# A nanobody against a Herbaspirillum DUF2442 protein

An arginine, long and positively charged, stands on a strand at the binding site of this target, a DUF2442 domain-containing protein from Herbaspirillum. The binder is a 121-residue nanobody. All structures and binding effects here come from computation, and none has been measured.

Target sequence: MRWEVVELKQCGKYALQVRFRDGMEGSVRFLPSFFRGVFAELQDPAQFSRVRLVDGVVTWPGELDLAPDAMHDEIKRNGQWLLA

Starting nanobody: QVQLVESGGGLVQAGGSLRLSCAASGFTDSIDIVHWYRQAPGKEREWVAAIDMSGGSAHYADSVKGRFTISRDNAKNTVYLQMNSLKPEDTAVYYCNVDIFRDRPGDPDYWGQGTQVTVSA

Here is the predicted structure of the unmutated complex.
Amino acid sequence: MRWEVVELKQCGKYALQVRFRDGMEGSVRFLPSFFRGVFAELQDPAQFSRVRLVDGVVTWPGELDLAPDAMHDEIKRNGQWLLA
Amino acid sequence: QVQLVESGGGLVQAGGSLRLSCAASGFTDSIDIVHWYRQAPGKEREWVAAIDMSGGSAHYADSVKGRFTISRDNAKNTVYLQMNSLKPEDTAVYYCNVDIFRDRPGDPDYWGQGTQVTVSA
């Protein structure tokens, strides 16, 4: 992976703070409208809190993850990523 | 003392407009996102709109997109919901709710008392 997440911390009910190997940091936050389809169960805070890093990728149980390159691009462009 | 106060509700004919306000006070943590929800009698609470307080971007449920506009006034620490082209289906108690940034997992749920919106046919 060109972009690799090296630190992950939950910083709100539906908010994550991440740091990439290149030192860039930003928040990733989620609107209720995002929690549909395969992501629907993450609206349960207990399930959302099971987030972890797997090989530099932000991942939940059930093989749900966020693309690190898209995350890096959004944080570089906007200082953060708001998923809707 | 954390407080969210909604105002601006009322009775309006279909096709009319109302502007709701959500005034926030007493928060020591940074407010990340302000949401509007609504709840009609006998129904579950439904997400309506949100504004990202840092970037100012606005987001809407499909049912209100193009008719409602969420905005903020940082000087007054207030968020507004401009509701145009109102339909009887918009009748509900409207609530504001906030997501806050915290240095820990979990978050208290902060809700206002709500303001009634009634749209007559």
């Amino acid at each position: 992976m060109r972009w690799e997440v090296v630190e992950l911390k939950q910083c709100g009910k539906y908010a994550l703070q991440v740091r990439f190997r290149d030192g860039m940091e930003g928040s990733v936050r989620f609107l209720p409208s995002f929690f549909r389809g395969v992501f629907a169960e993450l609206q349960d805070p207990a399930q959302f809190s099971r987030v972890r890093l797997v090989d530099g990728v932000v991942t939940w149980p059930g093989e749900l993850d966020l693309a690190p390159d898209a995350m890096h691009d959004e944080i570089k462009r906007n200082g953060q990523w708001l998923l809707a | 003392q954390v407080q969210l106060v909604e105002s601006g509700g009322g009775l309006v004919q279909a096709g009319g407009s109302l502007r709701l306000s959500c005034a926030a006070s007493g928060f020591t943590d940074s407010i990340d996102i302000v949401h509007w929800y609504r709840q009609a009698p006998g129904k579950e609470r439904e997400w309506v709109a949100a504004i990202d307080m840092s970037g100012g971007s606005a987001h809407y449920a499909d049912s209100v997109k193009g008719r409602f506009t969420i905005s903020r006034d940082n000087a007054k620490n207030t968020v507004y919901l401009q509701m145009n082209s109102l339909k009887p289906e918009d009748t509900a108690v409207y609530y504001c709710n906030v997501d806050i940034f915290r240095d820990r997992p979990g978050d208290p749920d902060y809700w206002g008392q709500g303001t009634q919106v009634t749209v007559s046919a």

Numbering runs sequentially along each chain, without an antibody scheme. At the start, that arginine, Arg29, forms salt bridges with the binder's Asp32 in CDR1 and Asp52 in CDR2. The binder's Ile33 and His59 lie against the target's Leu31, while its His35 and framework Trp47 meet the helix at Pro32. CDR3 follows the target's stretch from Lys9 to Lys13. Every candidate is built on, and compared with, the best design so far, and all mutations are in the binder.

## Asp103Glu/Arg104Ser

What comes of a longer acid and a lost arginine in CDR3? Predicted binding stays about level, so the starting design remains. Asp103's salt bridge with the target's Lys9 fades to a light touch with glutamate, and Ser104 gives up arginine's faint contact with Gln10 and Gly12. Neither interaction seems essential.

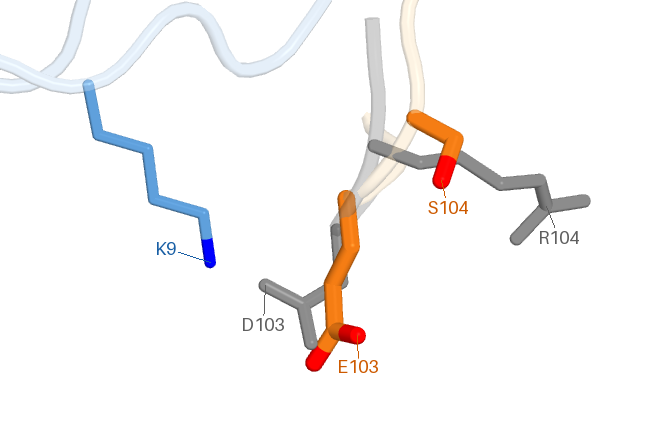
Asp103Glu/Arg104Ser near the target's Lys9, with old side chains gray, new ones orange and target residues blue. In every panel, a dashed line is a polar contact in that particular model; the text follows the consensus of the predictions, so the two can differ.

## Ser57Asn/Arg102Gly/Pro105Arg

How do mutations spread over CDR2 and CDR3 fare? This candidate is predicted to bind worse and is set aside. Gly102 keeps the main-chain hydrogen bond to the target's Cys11, and Arg105 adds a hydrogen bond to Gln10. However, binder positions 52 and 57 both lose touch with Leu82. Glycine and the loss of proline may also loosen CDR3.

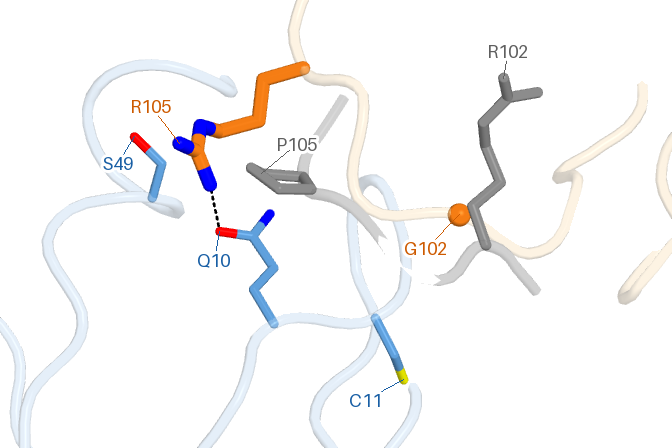
Arg102Gly/Pro105Arg with the target's Gln10, Cys11 and Ser49.

## Ser54Gly/Asp103Asn/Arg104Pro

What if CDR3 sheds two charges while CDR2 gains a glycine? Computed binding is essentially unchanged, and the mutations are not kept. Asn103 rests against the target's Lys9 without a salt bridge, again suggesting that the bridge is dispensable. Positions 54 and 104 lose only marginal contacts, and the binder's Pro105 settles against Gly12.

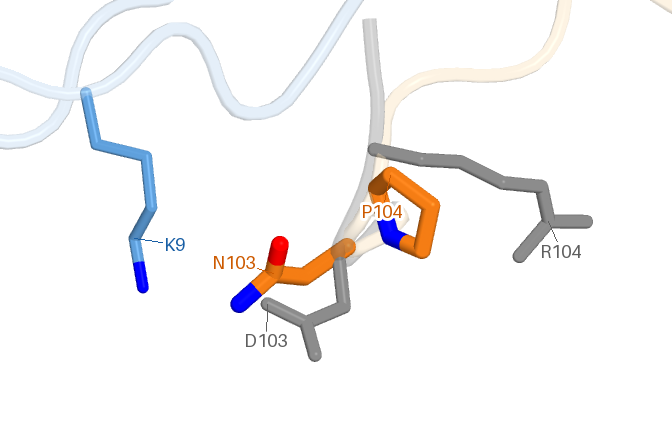
Asp103Asn/Arg104Pro beside the target's Lys9.

## Ile33Val/Pro105Ser/Asp107Tyr

What does a smaller CDR1 side chain do alongside an added aromatic in CDR3? Computed binding goes down, leaving the start in place. Tyr107, unlike aspartate, lies along the target from Gln10 to Lys13 and hydrogen-bonds to Gln10's backbone. But Val33 loses isoleucine's contact with Leu31, Ser105 loses a light one with Gln10, and the binder's Asp52 leaves Leu82. Thinner cover over these leucines may outweigh the tyrosine's gains.

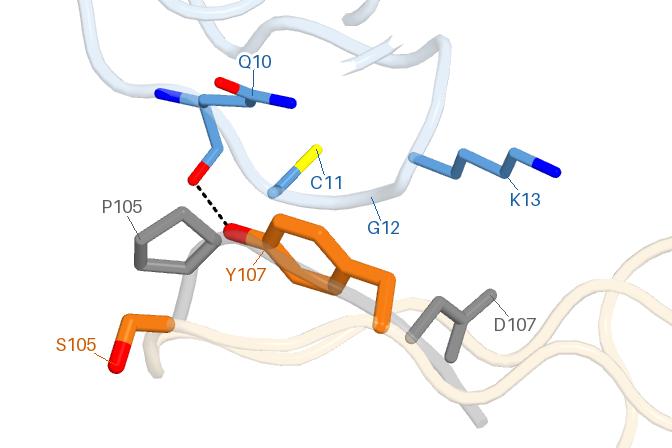
Asp107Tyr/Pro105Ser along the target's Gln10, Cys11, Gly12 and Lys13.

## Ser57Arg/Arg104Lys

What happens with a new arginine in CDR2 and a conservative swap in CDR3? The result is a much poorer predicted binder, and it is dropped. Ser57 grazes the target's Leu82, whereas Arg57 reaches to Asn78. Lys104 loses faint contacts that other candidates shed without evident cost, so suspicion falls on Arg57, though the contacts do not explain so large a fall.

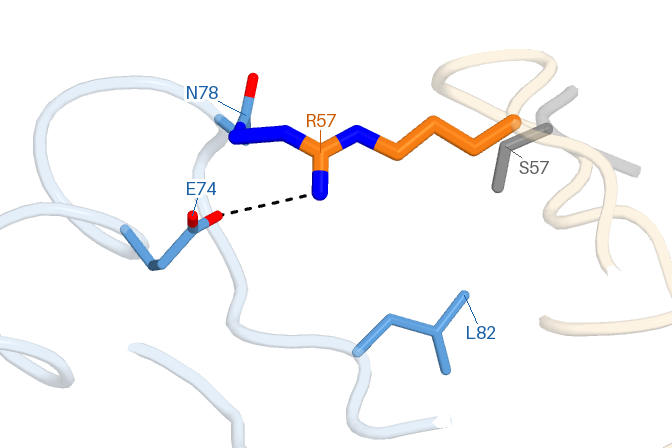
Ser57Arg with the target's Glu74, Asn78 and Leu82.

## Ile33Glu/Pro105Thr

How does an acid in CDR1 do, paired with threonine in CDR3? The candidate is predicted to bind far worse and is discarded. It cannot be placed reliably on the target, so its contacts are unknown. Ile33 lies against the target's Leu31, and a charge on that nonpolar surface is plausibly costly, although losing Pro105 may contribute.

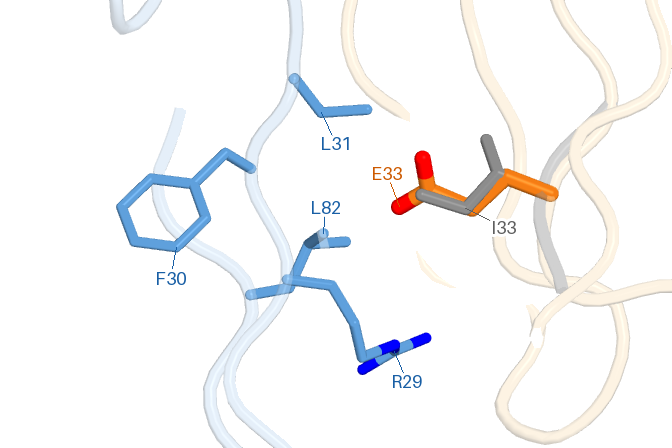
Ile33Glu, laid onto the earlier design's pose, near the target's Arg29, Leu31 and Leu82.

## Asp52Ser/Phe101Pro

What follows from shrinking a side chain in each of CDR2 and CDR3? Computed binding goes down, and the start is retained. Ser52 cannot form aspartate's salt bridge with the target's Arg29, and Pro101 keeps phenylalanine's contact with Arg29 but not with Cys11. CDR1 contacts also rearrange, with the binder's Ile33 trading Leu31 for Leu82 and His35 leaving Pro32. The missing bridge is a likely cause, though it is not isolated.

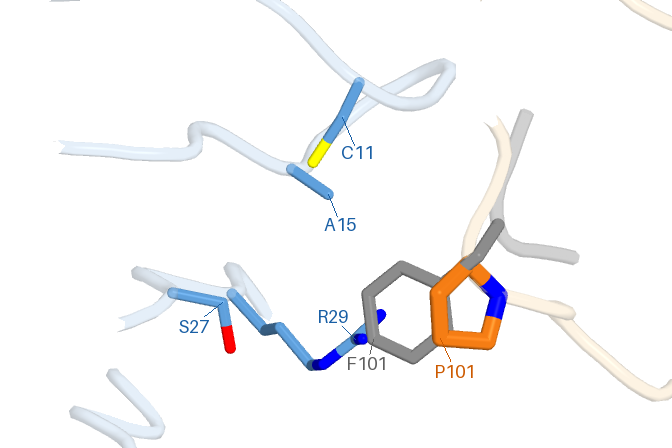
Phe101Pro among the target's Cys11, Ala15, Ser27 and Arg29.

## Ile33Trp/Asp107Pro

What do a large aromatic in CDR1 and a proline in CDR3 bring? This candidate is predicted to bind better and becomes the best design so far. Where isoleucine meets only the target's Leu31, Trp33 spans Arg29, Leu31 and Leu82, even as the binder's Asp52 and His59 let go of Leu82. Its broad ring suits both leucines and an arginine's flat face. Position 107 stays off the target, but proline may shape the loop, since the binder's Asp99 and Pro108 now meet Lys13.

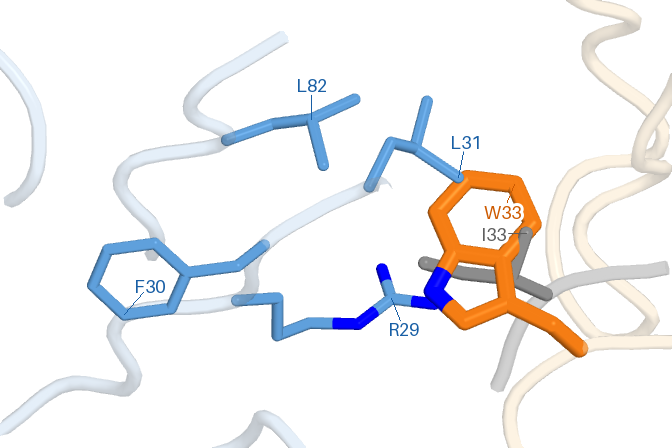
Ile33Trp with the target's Arg29, Phe30, Leu31 and Leu82.

## Asp32Tyr/Arg102Leu

What if charged residues in CDR1 and CDR3 give way to more hydrophobic ones? Computed binding goes down sharply, and neither mutation is kept. No trustworthy complex emerges. Tyrosine cannot replace Asp32's salt bridge with the target's Arg29, which may be the problem. Leucine could in principle keep Arg102's main-chain bond to Cys11, but its effect cannot be separated.

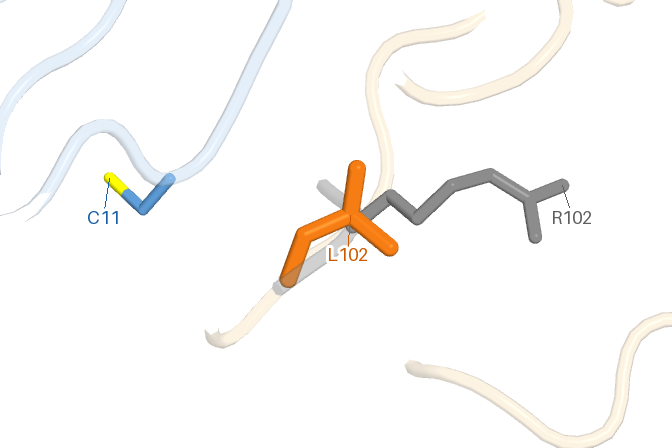
Arg102Leu beside the target's Cys11.

## Phe101Val/Asp103Ser/Pro108Asp

How does CDR3 respond to two smaller side chains and a relocated negative charge? Computed binding goes up, and all three mutations carry forward. Phe101 and Asp103 touch the target only lightly in the parent design, so valine and serine give up little. Asp108 keeps proline's contact with the target's Lys13 and adds Gly12, while the binder's Arg102 settles against Gln10 and Cys11. An acid near lysine may help, though no salt bridge appears for Asp108.

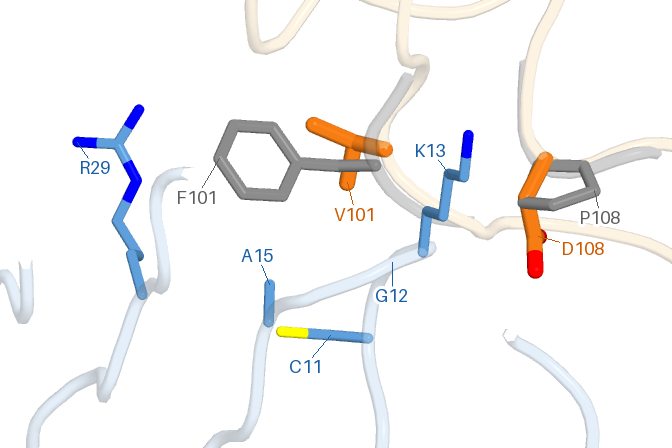
Pro108Asp/Phe101Val with the target's Cys11, Gly12, Lys13, Ala15 and Arg29.

## His35Tyr/Ile100Asn

What is the effect of a larger ring in CDR1 and a polar residue in CDR3? This is a far poorer predicted binder and is not adopted. Tyr35 keeps histidine's contact with the target's Pro32 and hydrogen-bonds to Arg29, while Asn100 turns a slight contact into a hydrogen bond with Cys11's backbone. Yet the nanobody shifts: its Trp33 leaves Leu31, and Asp99 replaces Asp52 in bridging to Arg29. The new bonds apparently do not repay the disturbed fit.

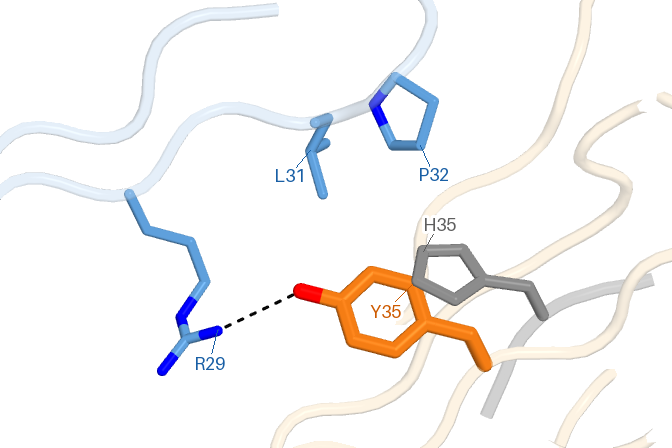
His35Tyr near the target's Arg29, Leu31 and Pro32.

## Asp32Glu/Ser54Thr

What does one extra carbon in each of CDR1 and CDR2 do? The candidate is a better predicted binder and takes over as the best design so far. Glu32 preserves the salt bridge with the target's Arg29 and also lies against that residue. Thr54 brushes Arg29, which serine does not steadily reach in the parent. Together they seem to enclose the arginine more closely.

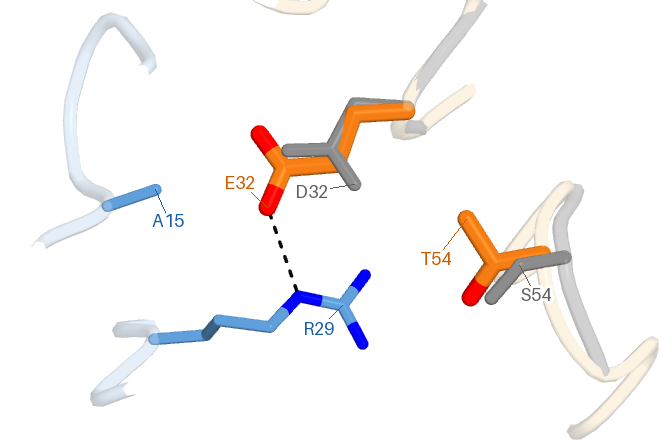
Asp32Glu/Ser54Thr with the target's Ala15 and Arg29.

## Glu32Tyr/Asp52Arg/Asn97Val

What happens when acids in CDR1 and CDR2 are replaced and CDR3 gains a valine? The design is predicted to bind much worse, so the mutations are dropped. Both salt bridges to the target's Arg29 vanish, and the nanobody docks differently, with Arg52 pairing with Asp65 and Tyr32 hydrogen-bonding to Ala67's backbone. Val97 loses a faint contact with Lys13. The acids probably help fix the original orientation.

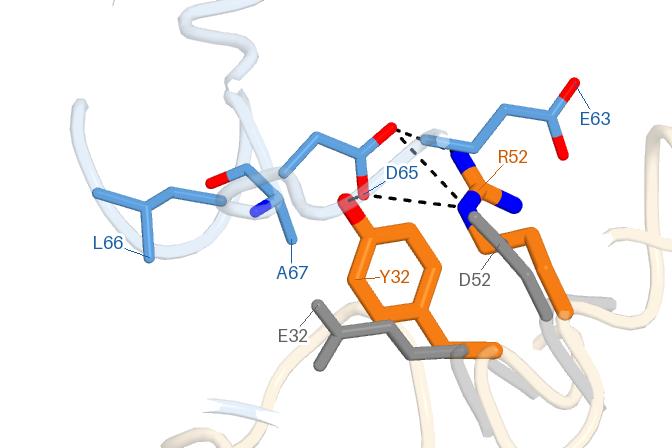
Glu32Tyr/Asp52Arg near the target's Glu63, Asp65, Leu66 and Ala67, with the old binder laid onto the new pose.

## Trp33Gln/Asp52Glu/Ile100Glu

How does a polar or acidic replacement in every CDR fare? Computed binding goes down steeply, with no dependable placement on the target, and the candidate is left behind. Glutamine lacks the ring that covers the target's Arg29, Leu31 and Leu82. Glu52 keeps its charge but alters its reach, and Glu100 puts a charge where isoleucine skims Cys11 and Gly12. Any of these could contribute.

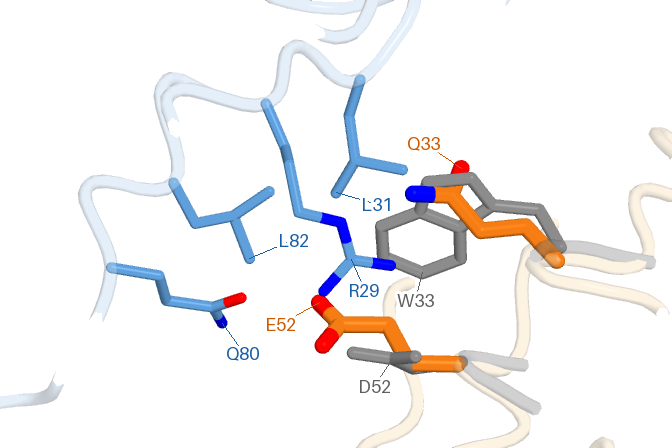
Trp33Gln/Asp52Glu, laid onto the earlier design's pose, with the target's Arg29, Leu31, Gln80 and Leu82.

## Glu32Arg/Asp108Pro

What comes of reversing a CDR1 charge and restoring a CDR3 proline? The candidate is predicted to bind far worse and is not kept. Arg32 would be expected to repel the target's Arg29, and it pairs instead with Asp65 in a different binding arrangement. Pro108 has none of aspartate's contact with Lys13. Earlier designs hold the original site with Pro108, so the charge reversal is the likelier cause.

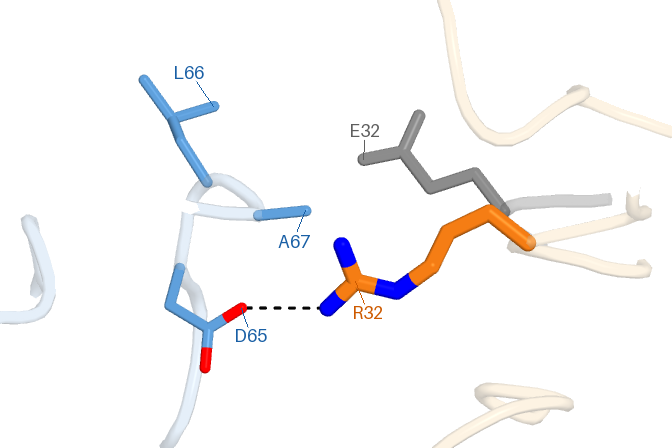
Glu32Arg near the target's Asp65, Leu66 and Ala67, with the old binder laid onto the new pose.

## Thr54Pro/Asp108Ser

What do proline in CDR2 and serine in CDR3 change? They make a much poorer predicted binder and are not carried forward. Pro54 loses threonine's light touch on the target's Arg29. Ser108 still meets Lys13, along with Gly12, but lacks the negative charge, and the binder's Arg102 no longer rests against Gln10 and Cys11. Altered loop shapes may be responsible, as these modest contact changes hardly explain the size of the drop.

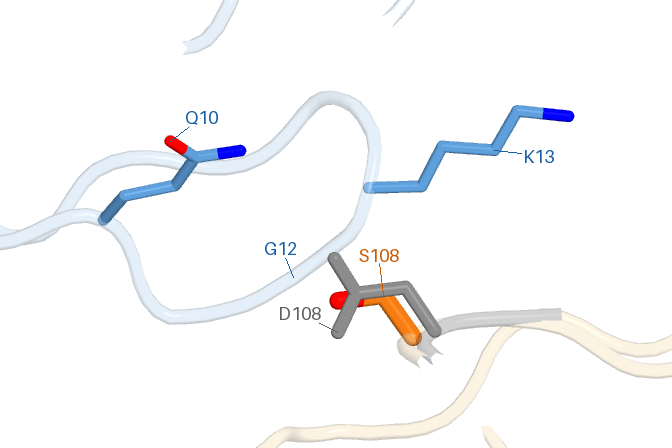
Asp108Ser with the target's Gln10, Gly12 and Lys13.

## What this target wants from a binder

The best design overall carries Asp32Glu/Ile33Trp/Ser54Thr/Phe101Val/Asp103Ser/Asp107Pro/Pro108Asp. It is predicted to bind far better than the start, and its interface is modelled with confidence.

Final nanobody: QVQLVESGGGLVQAGGSLRLSCAASGFTDSIEWVHWYRQAPGKEREWVAAIDMTGGSAHYADSVKGRFTISRDNAKNTVYLQMNSLKPEDTAVYYCNVDIVRSRPGPDDYWGQGTQVTVSA

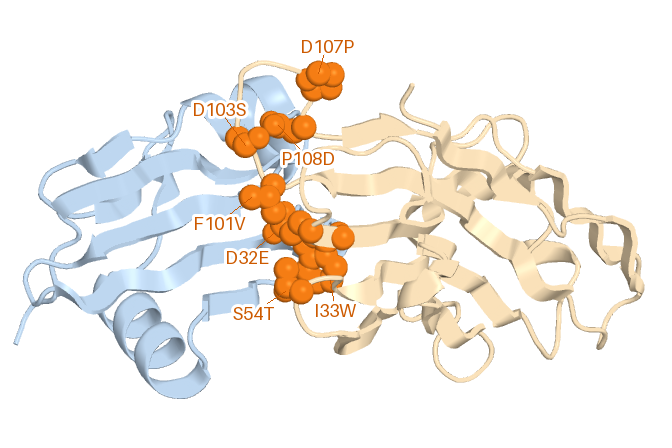
The whole final complex, with the target pale blue, the binder pale orange and side chains that differ from the start as orange spheres.

The predictions favor surrounding the target's Arg29 with acids at binder positions 32 and 52, here glutamate and aspartate, and a broad aromatic at 33 that also covers Leu31 and Leu82. The binder's His59 adds to the cover on Leu31, while His35 and Trp47 hold the helix at Pro32. In CDR3, they favor Arg102 lying along the target's Gln10 and Cys11, with a main-chain bond to Cys11, and aspartates at 99, 108 and 109 around Lys13, with Asp109 making the salt bridge. A bridge to Lys9 appears optional.

The predictions argue against removing or reversing the acids facing Arg29, placing small or polar residues at 33, enlarging positions 35 or 57, and accepting new hydrogen bonds at the expense of the existing fit. Because every candidate combines mutations, these single-position preferences remain inferences.